Target, a Bacillus phage minor head protein (possibly a single domain of it): EVHRVQVPARMESAEKASKHANLEKVWNSTLDLKTRAGHRKLDGKTAKNGLFVSIYGGVGPAPGHMNNAKDDINCRCTISFKVNGKMPDTRRARKGGSGAGEVIPYQTYEEWYKTIENK

Starting binder, a nanobody of 121 residues: QVQLVETGGGLVQPGGSLRLSCAASGFTISNYWNGWARQVPGKGLEWVSYIDPGGNLYYQDSVKGRFTISRDNAKSTVYLQMNSLKPEDTAVYYCATFREIDPGVLELHSWGQGTQVTVSS

A model of the two together, with the target as the first chain:
Amino acid sequence: EVHRVQVPARMESAEKASKHANLEKVWNSTLDLKTRAGHRKLDGKTAKNGLFVSIYGGVGPAPGHMNNAKDDINCRCTISFKVNGKMPDTRRARKGGSGAGEVIPYQTYEEWYKTIENK
Amino acid sequence: QVQLVETGGGLVQPGGSLRLSCAASGFTISNYWNGWARQVPGKGLEWVSYIDPGGNLYYQDSVKGRFTISRDNAKSTVYLQMNSLKPEDTAVYYCATFREIDPGVLELHSWGQGTQVTVSS
Repeated sequence: EVHRVQVPARMESAEKASKHANLEKVWNSTLDLKTRAGHRKLDGKTAKNGLFVSIYGGVGPAPGHMNNAKDDINCRCTISFKVNGKMPDTRRARKGGSGAGEVIPYQTYEEWYKTIENK
Repeated sequence: QVQLVETGGGLVQPGGSLRLSCAASGFTISNYWNGWARQVPGKGLEWVSYIDPGGNLYYQDSVKGRFTISRDNAKSTVYLQMNSLKPEDTAVYYCATFREIDPGVLELHSWGQGTQVTVSS
């Protein structure tokens, strides 16, 4: 399995943050119809040495780490990373929005939703 | 020149209280998210409490009801009143500011060097 680090956020000094400027965290919503609307809005959002804020009041470095029950209970969203500005080539989705898991070429929640909505 | 200086840390017994202060200079604090994160030895950094430009308050679940954040814009100072302290609150507390660069995304603007809080019997 690929080493995908889901660590508690470390706030680094501004000096250390600039040395890590090529690595950006991306909120990666679960591509299904059960994903909370507020987390859908975060899909594709990119934070570099930063935090996400949900409409539910959570503030945190990653899905599942918002320290807010409304965000974290049963959350299946994940973090992806841009490395030198590049996203992973693929991501997981539920076929038809609720079916079996599948691997698809990378696309945002909005783009994926259009493919299952048939427009 | 942007600077944040934390004070008010120290050693306290369980159940005790401390008040942290974060003096800011070089920018207008009310234009930013201001607040506190903490680093427990051997663990990662976690957010504790923030106040946004509109004055809305945010607390992580484990500190709600025990910690109170406030901001005095005239003194350019952010406070964290910590009551009913527990050993698990032991950490280095950092004052930090963030700029909201996109709805729901905060980018680190500045942070201080931290103040140690130790809660032990």

Residues are numbered sequentially along each chain, not by an antibody scheme. The site centers on the target's strand residues Lys45, Ala47, Leu51, Val53, Gly57 and Val59, with nearby loop residues including Asn49 and Asn67. The nanobody lays CDR3 along the stretch from Lys45 to Val53, sets CDR2 against Leu51, Gly57 and Val59, and reaches the Asn67 region with its framework.

However plausible they look, all structures and binding effects here are computed, not measured. Each design is made from, and compared with, the best one so far, called the reference.

The first design, D102L/P103G/L106I, is predicted to destabilize the complex greatly. In the reference, CDR3 Asp102 forms a salt bridge with the target's Lys45, and the backbone of Pro103 hydrogen-bonds to the same lysine. Binder Leu106 pairs its backbone with target Leu51 and packs against Leu51 and Val53. The mutant cannot be placed reliably, so its contacts are unknown. Removing the charge and loosening the loop with glycine could both hurt, but the mutations cannot be judged separately.

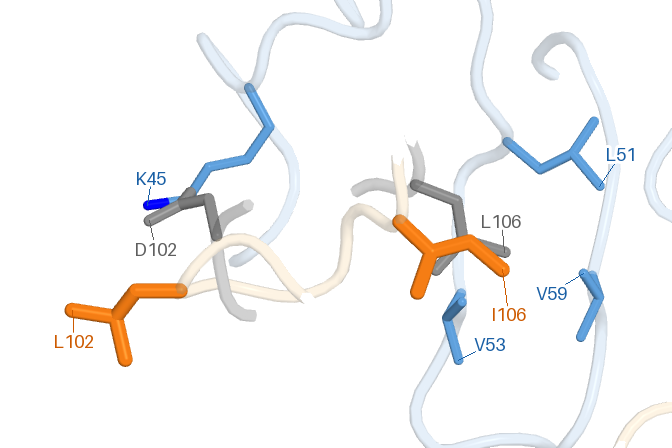
L106I and D102L near target Lys45, Leu51 and Val53, with old side chains in gray, new ones in orange and target residues in blue. Dashes in these pictures mark polar contacts in a single prediction; the text goes by what most predictions agree on, which may be fewer bonds.

L106R, on its own, is computed to be unfavorable. Arginine puts a long, charged side chain where leucine lay against the target's Leu51 and Val53, and no dependable binding mode emerges. These hydrocarbon neighbors probably offer too little to repay stripping water from a charge.

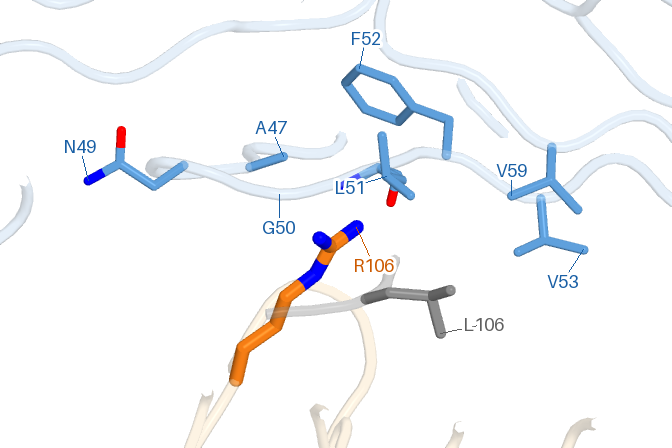
L106R, overlaid on the reference pose, near target Leu51, Val53 and Val59.

For G104R/V105Y/L108M, the result is a large predicted loss. Within CDR3, Gly104 makes a backbone hydrogen bond with target Val53, Val105 rests on Lys45 and Ala47, and Leu108 touches Asn49. The mutant's position is uncertain. Adjacent arginine and tyrosine add considerable bulk where the loop runs close to the target, so crowding is one possible cause.

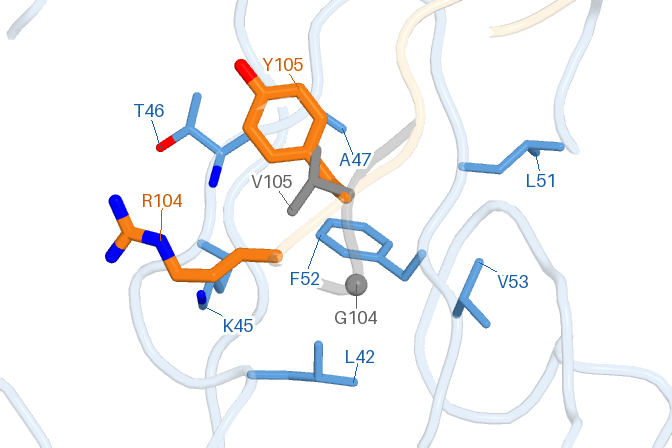
V105Y and G104R, overlaid on the reference pose, near target Leu42, Lys45, Ala47 and Val53.

Y58R/V105P/L108D is computed to be strongly unfavorable. The mutations remove the CDR2 ring that covers target Gly57 and Val59, replace the valine lying on Lys45 and Ala47, and put a charge where leucine met Asn49. Proline also restricts the backbone between residues that hydrogen-bond to the target strand. With no trustworthy model of the complex, any of these could be responsible.

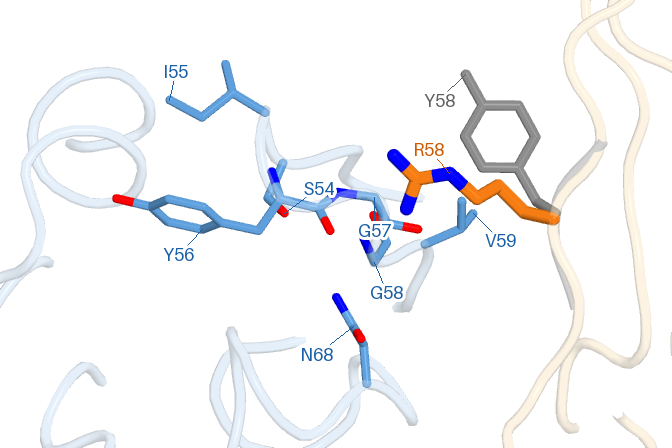
Y58R, overlaid on the reference pose, near target Gly57 and Val59.

A large predicted loss follows from W33V/V105I/L106V. CDR1 Trp33 and CDR3 Leu106 both lean on target Val53, and shrinking them together may leave that residue poorly covered. Meanwhile, isoleucine adds a carbon beside target Lys45 and Ala47. The mutant has no well-defined placement to check this against, but keeping side chains hydrophobic is evidently not enough.

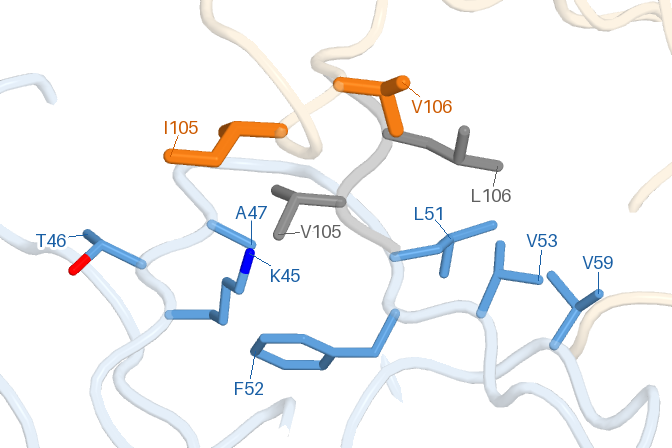
L106V and V105I, overlaid on the reference pose, near target Ala47, Leu51 and Val53.

The design W33Y/V105A is predicted to destabilize the complex severely. Tyrosine offers target Val53 a smaller ring than tryptophan does, and alanine lacks the branches with which valine reaches Lys45 and Ala47. How the mutant sits is unresolved. Lost packing at either position, or both, is a reasonable guess.

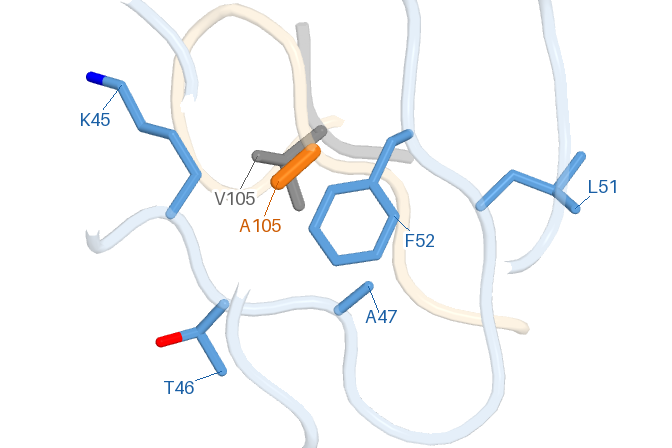
V105A near target Lys45, Thr46 and Ala47.

With V105L/L108R, the computed effect is very unfavorable. Leucine branches farther from the backbone than valine and may fit differently against target Lys45 and Ala47. Arginine replaces the contact on Asn49 with a positive charge near a lysine-rich stretch of the target. Either could explain why this design finds no convincing orientation.

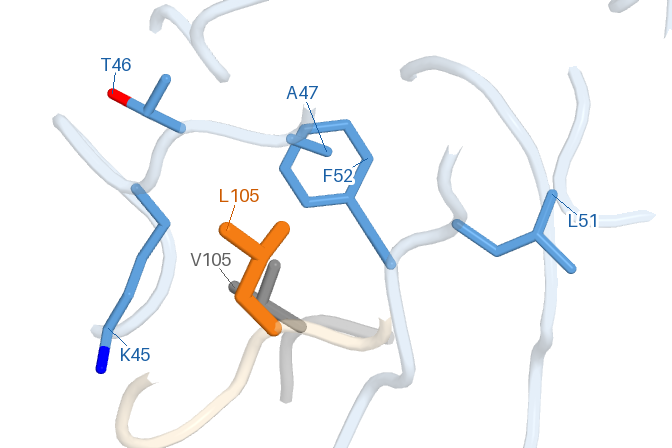
V105L, overlaid on the reference pose, near target Lys45, Ala47 and Leu51.

The single mutation L106M brings a large predicted loss. Methionine is hydrophobic and close to leucine in size, yet the arrangement on target Leu51 and Val53 can no longer be modelled with confidence. Shape seems to matter here: a flexible, unbranched chain may fill the space less well than a compact, branched one.

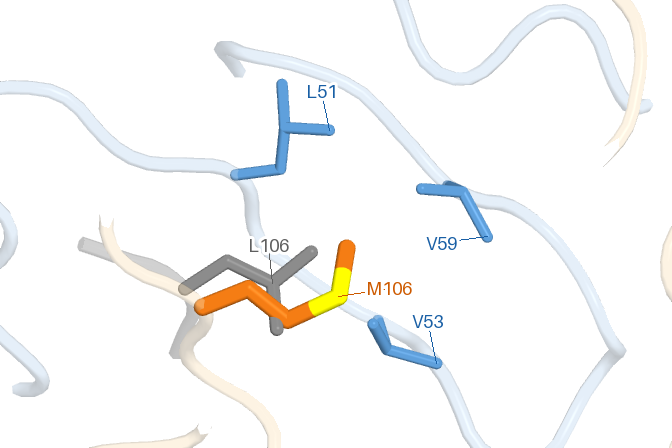
L106M near target Leu51, Val53 and Val59.

G104F is predicted to stabilize the complex. Glycine contributed only its backbone hydrogen bond with target Val53. Phenylalanine keeps that bond and adds packing against Lys41, Leu42 and Lys45, whose long lysine stems can serve as hydrophobic surface. The binder also shifts, and its Glu107 gains hydrogen bonds to the target backbone at Lys48 and Asn49. The benefit probably combines newly covered surface with this adjusted fit. This design becomes the reference.

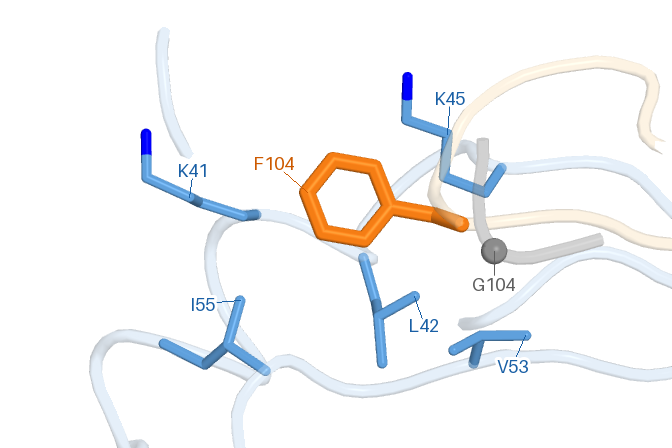
G104F near target Lys41, Leu42, Lys45 and Val53.

L106I/E107G leaves predicted binding essentially unchanged. Isoleucine preserves the backbone bond with target Leu51 and packs on both Leu51 and Val53, whereas the leucine in this reference packs only on Val53. Glycine gives up glutamate's packing on Ala47 and Lys48 and its hydrogen bonds to Lys48 and Asn49, merely grazing Asn49 and Gly50. Elsewhere, binder Val105 loses target Lys45, while framework Leu45 and Tyr94 pick up target Met11 and Pro8. Gains and losses may cancel, and neither mutation is kept. Isoleucine is thus tolerated here, which suggests that it was not the main problem in the first design.

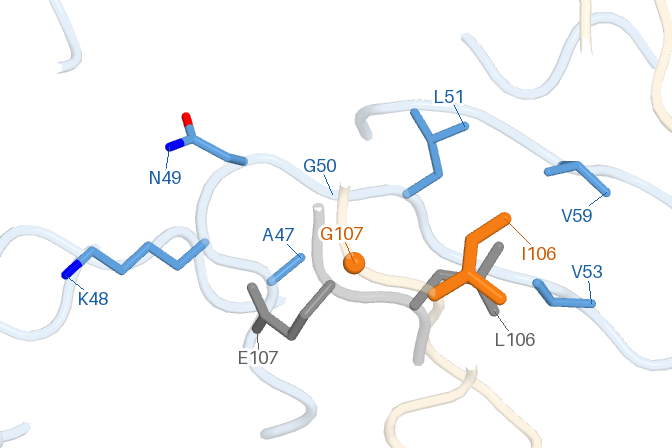
L106I and E107G near target Lys48, Asn49, Leu51 and Val53.

R99L/I101P gives a predicted gain. Neither CDR3 position touches the target consistently, before or after mutation. The binder shifts and its Val105 loses packing on target Lys45, so the contacts do not explain the improvement. Proline might help hold the loop in a suitable shape, but that is conjecture, and the two mutations are not tested apart. Both enter the reference.

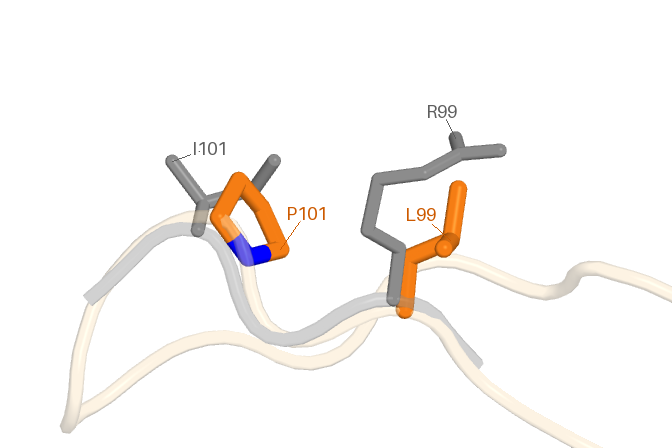
R99L and I101P, with no target residue close enough to be drawn.

Y50F/P103R/F104L is computed to be favorable. In CDR2, Phe50 keeps tyrosine's packing on target Leu51 and Val59 without the hydroxyl. Pro103 only brushed target Val53 in the reference, while Arg103 hydrogen-bonds to Lys45 through its backbone. Leu104 retains the backbone bond with Val53 and packs on Leu42 and Val53, in place of phenylalanine's spread over Lys41, Leu42, Lys45 and Ile55. Binder Val105 regains Lys45 but loses Thr46, and Asp102 loses packing on Lys45. The loop may be better seated, although no single mutation can take the credit. All three are carried forward.

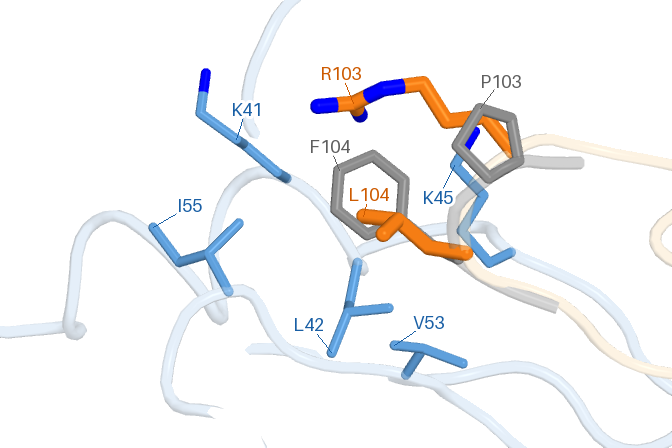
F104L and P103R near target Leu42, Lys45, Val53 and Ile55.

For V105T, the prediction is a large loss. Threonine has nearly the shape of valine, with a hydroxyl in place of one methyl, yet the binder no longer has a clear position on the target. Valine packs on Ala47 and Lys45 of the target, so the likely cost is burying a polar group without a good partner. Together with the earlier designs, this suggests a position sensitive to polarity and perhaps also to size.

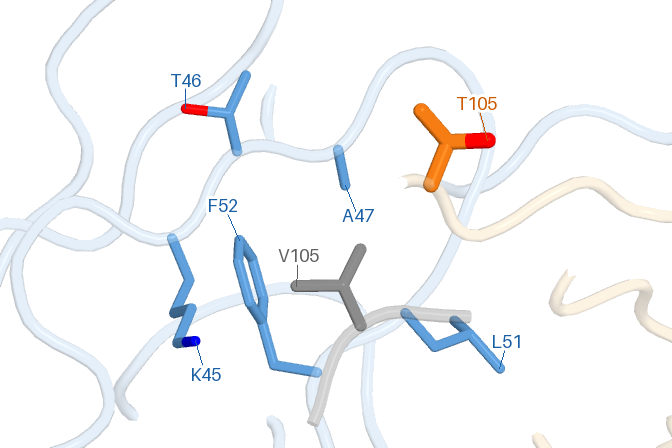
V105T, overlaid on the reference pose, near target Lys45, Thr46 and Ala47.

R103Y/L104G/L108F is predicted to destabilize the complex substantially. Tyr103 packs on target Ile55, but the backbone bond to Lys45 is gone. Gly104 still pairs with Val53 while losing leucine's packing on Leu42 and Val53. Phe108 touches Asn49 and Gly50 but lacks the backbone bond that Leu108 makes with Asn49. Binder Asp102 also loses its salt bridge to Lys45, and Glu107 its packing on Ala47 and Lys48. The new aromatic contacts apparently cannot compensate for loosening both ends of this segment.

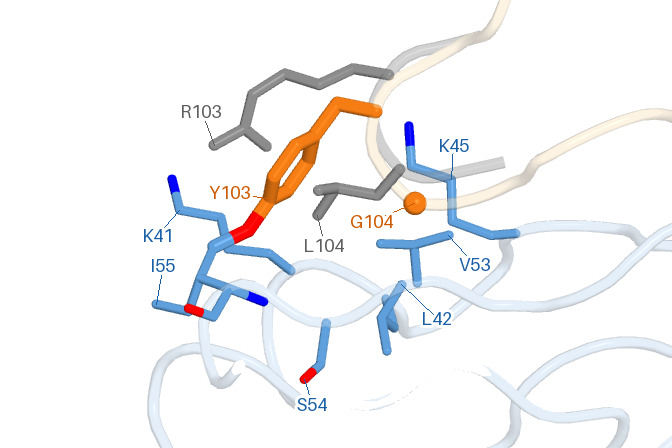
L104G and R103Y near target Leu42, Lys45, Val53 and Ile55.

The mutation Y58D is computed to be highly unfavorable. Tyrosine lies across target Gly57 and Val59, which the short, charged aspartate scarcely reaches. Framework Asp61 also loses its hydrogen bonds with target Asn67 and Ala69, and Arg103 its bond to Lys45, though Leu104 gains contact with Lys41. The ring probably both covers a nonpolar patch and steadies the wider interface, a reading consistent with the earlier design containing Y58R.

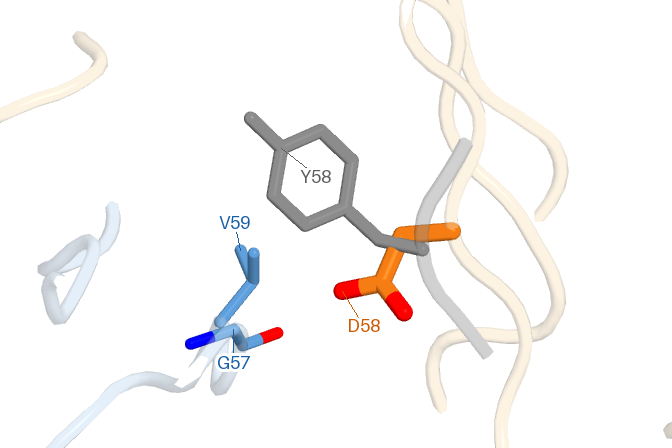
Y58D near target Gly57 and Val59.

L106F produces a large predicted loss. Phenylalanine is hydrophobic, but its rigid ring may not fit where leucine nestles against target Leu51 and Val53, and the modelled placement becomes unreliable. Of the residues tried here, only leucine and isoleucine appear in designs that hold up.

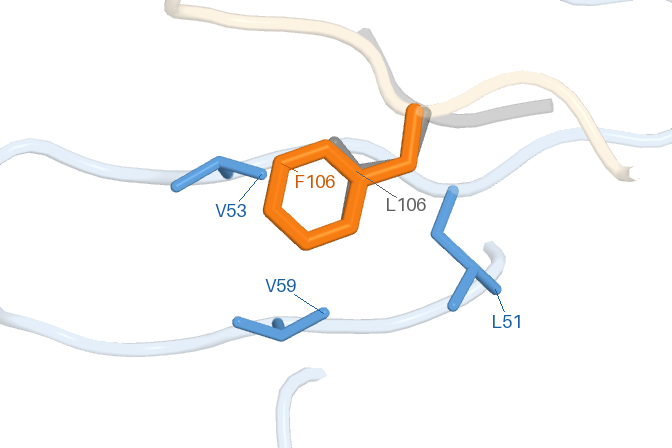
L106F near target Leu51, Val53 and Val59.

The best design overall carries Y50F/R99L/I101P/P103R/G104L. It has a confidently modelled interface and represents a large predicted gain over the start.

Final sequence: QVQLVETGGGLVQPGGSLRLSCAASGFTISNYWNGWARQVPGKGLEWVSFIDPGGNLYYQDSVKGRFTISRDNAKSTVYLQMNSLKPEDTAVYYCATFLEPDRLVLELHSWGQGTQVTVSS

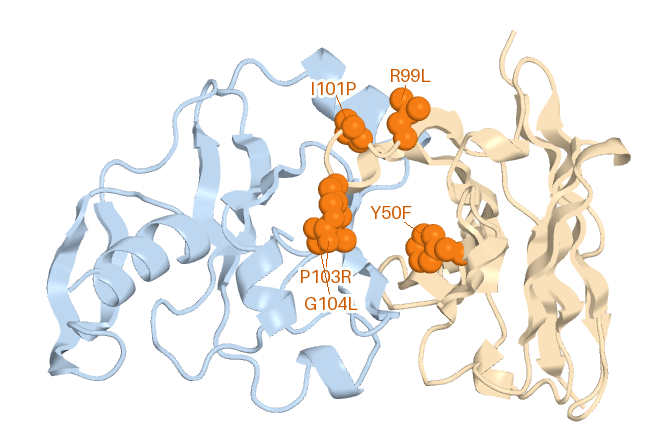
The final complex, with the target in pale blue, the binder in pale orange and side chains that differ from the start as orange spheres.

For this target, the predictions favor a CDR3 whose backbone pairs with Val53, Leu51 and Asn49 through binder positions 104, 106 and 108. Position 104 does well with a hydrophobic side chain reaching target Leu42, either phenylalanine or leucine. Position 105 favors valine against target Lys45 and Ala47. Position 106 favors leucine on target Leu51 and Val53, with isoleucine tolerated in one combination. Around this core, the best design holds target Lys45 with Asp102 and the backbone of Arg103, and keeps Leu108 on target Asn49. It also retains Leu99 and Pro101, whose joint benefit appears indirect.

Outside CDR3, the favored arrangement has Tyr58 over target Gly57 and Val59, an aromatic residue at 50 over Leu51 and Val59, Trp33 on Val53, and Asp61 bonded to Asn67 and Ala69. The clearest things to avoid, each supported by a single mutation, are threonine at 105, aspartate at 58, and arginine, methionine or phenylalanine at 106. Replacements at 33, 102 and 108 appear only in combinations computed to be unfavorable, so they call for caution, though their individual effects remain unknown.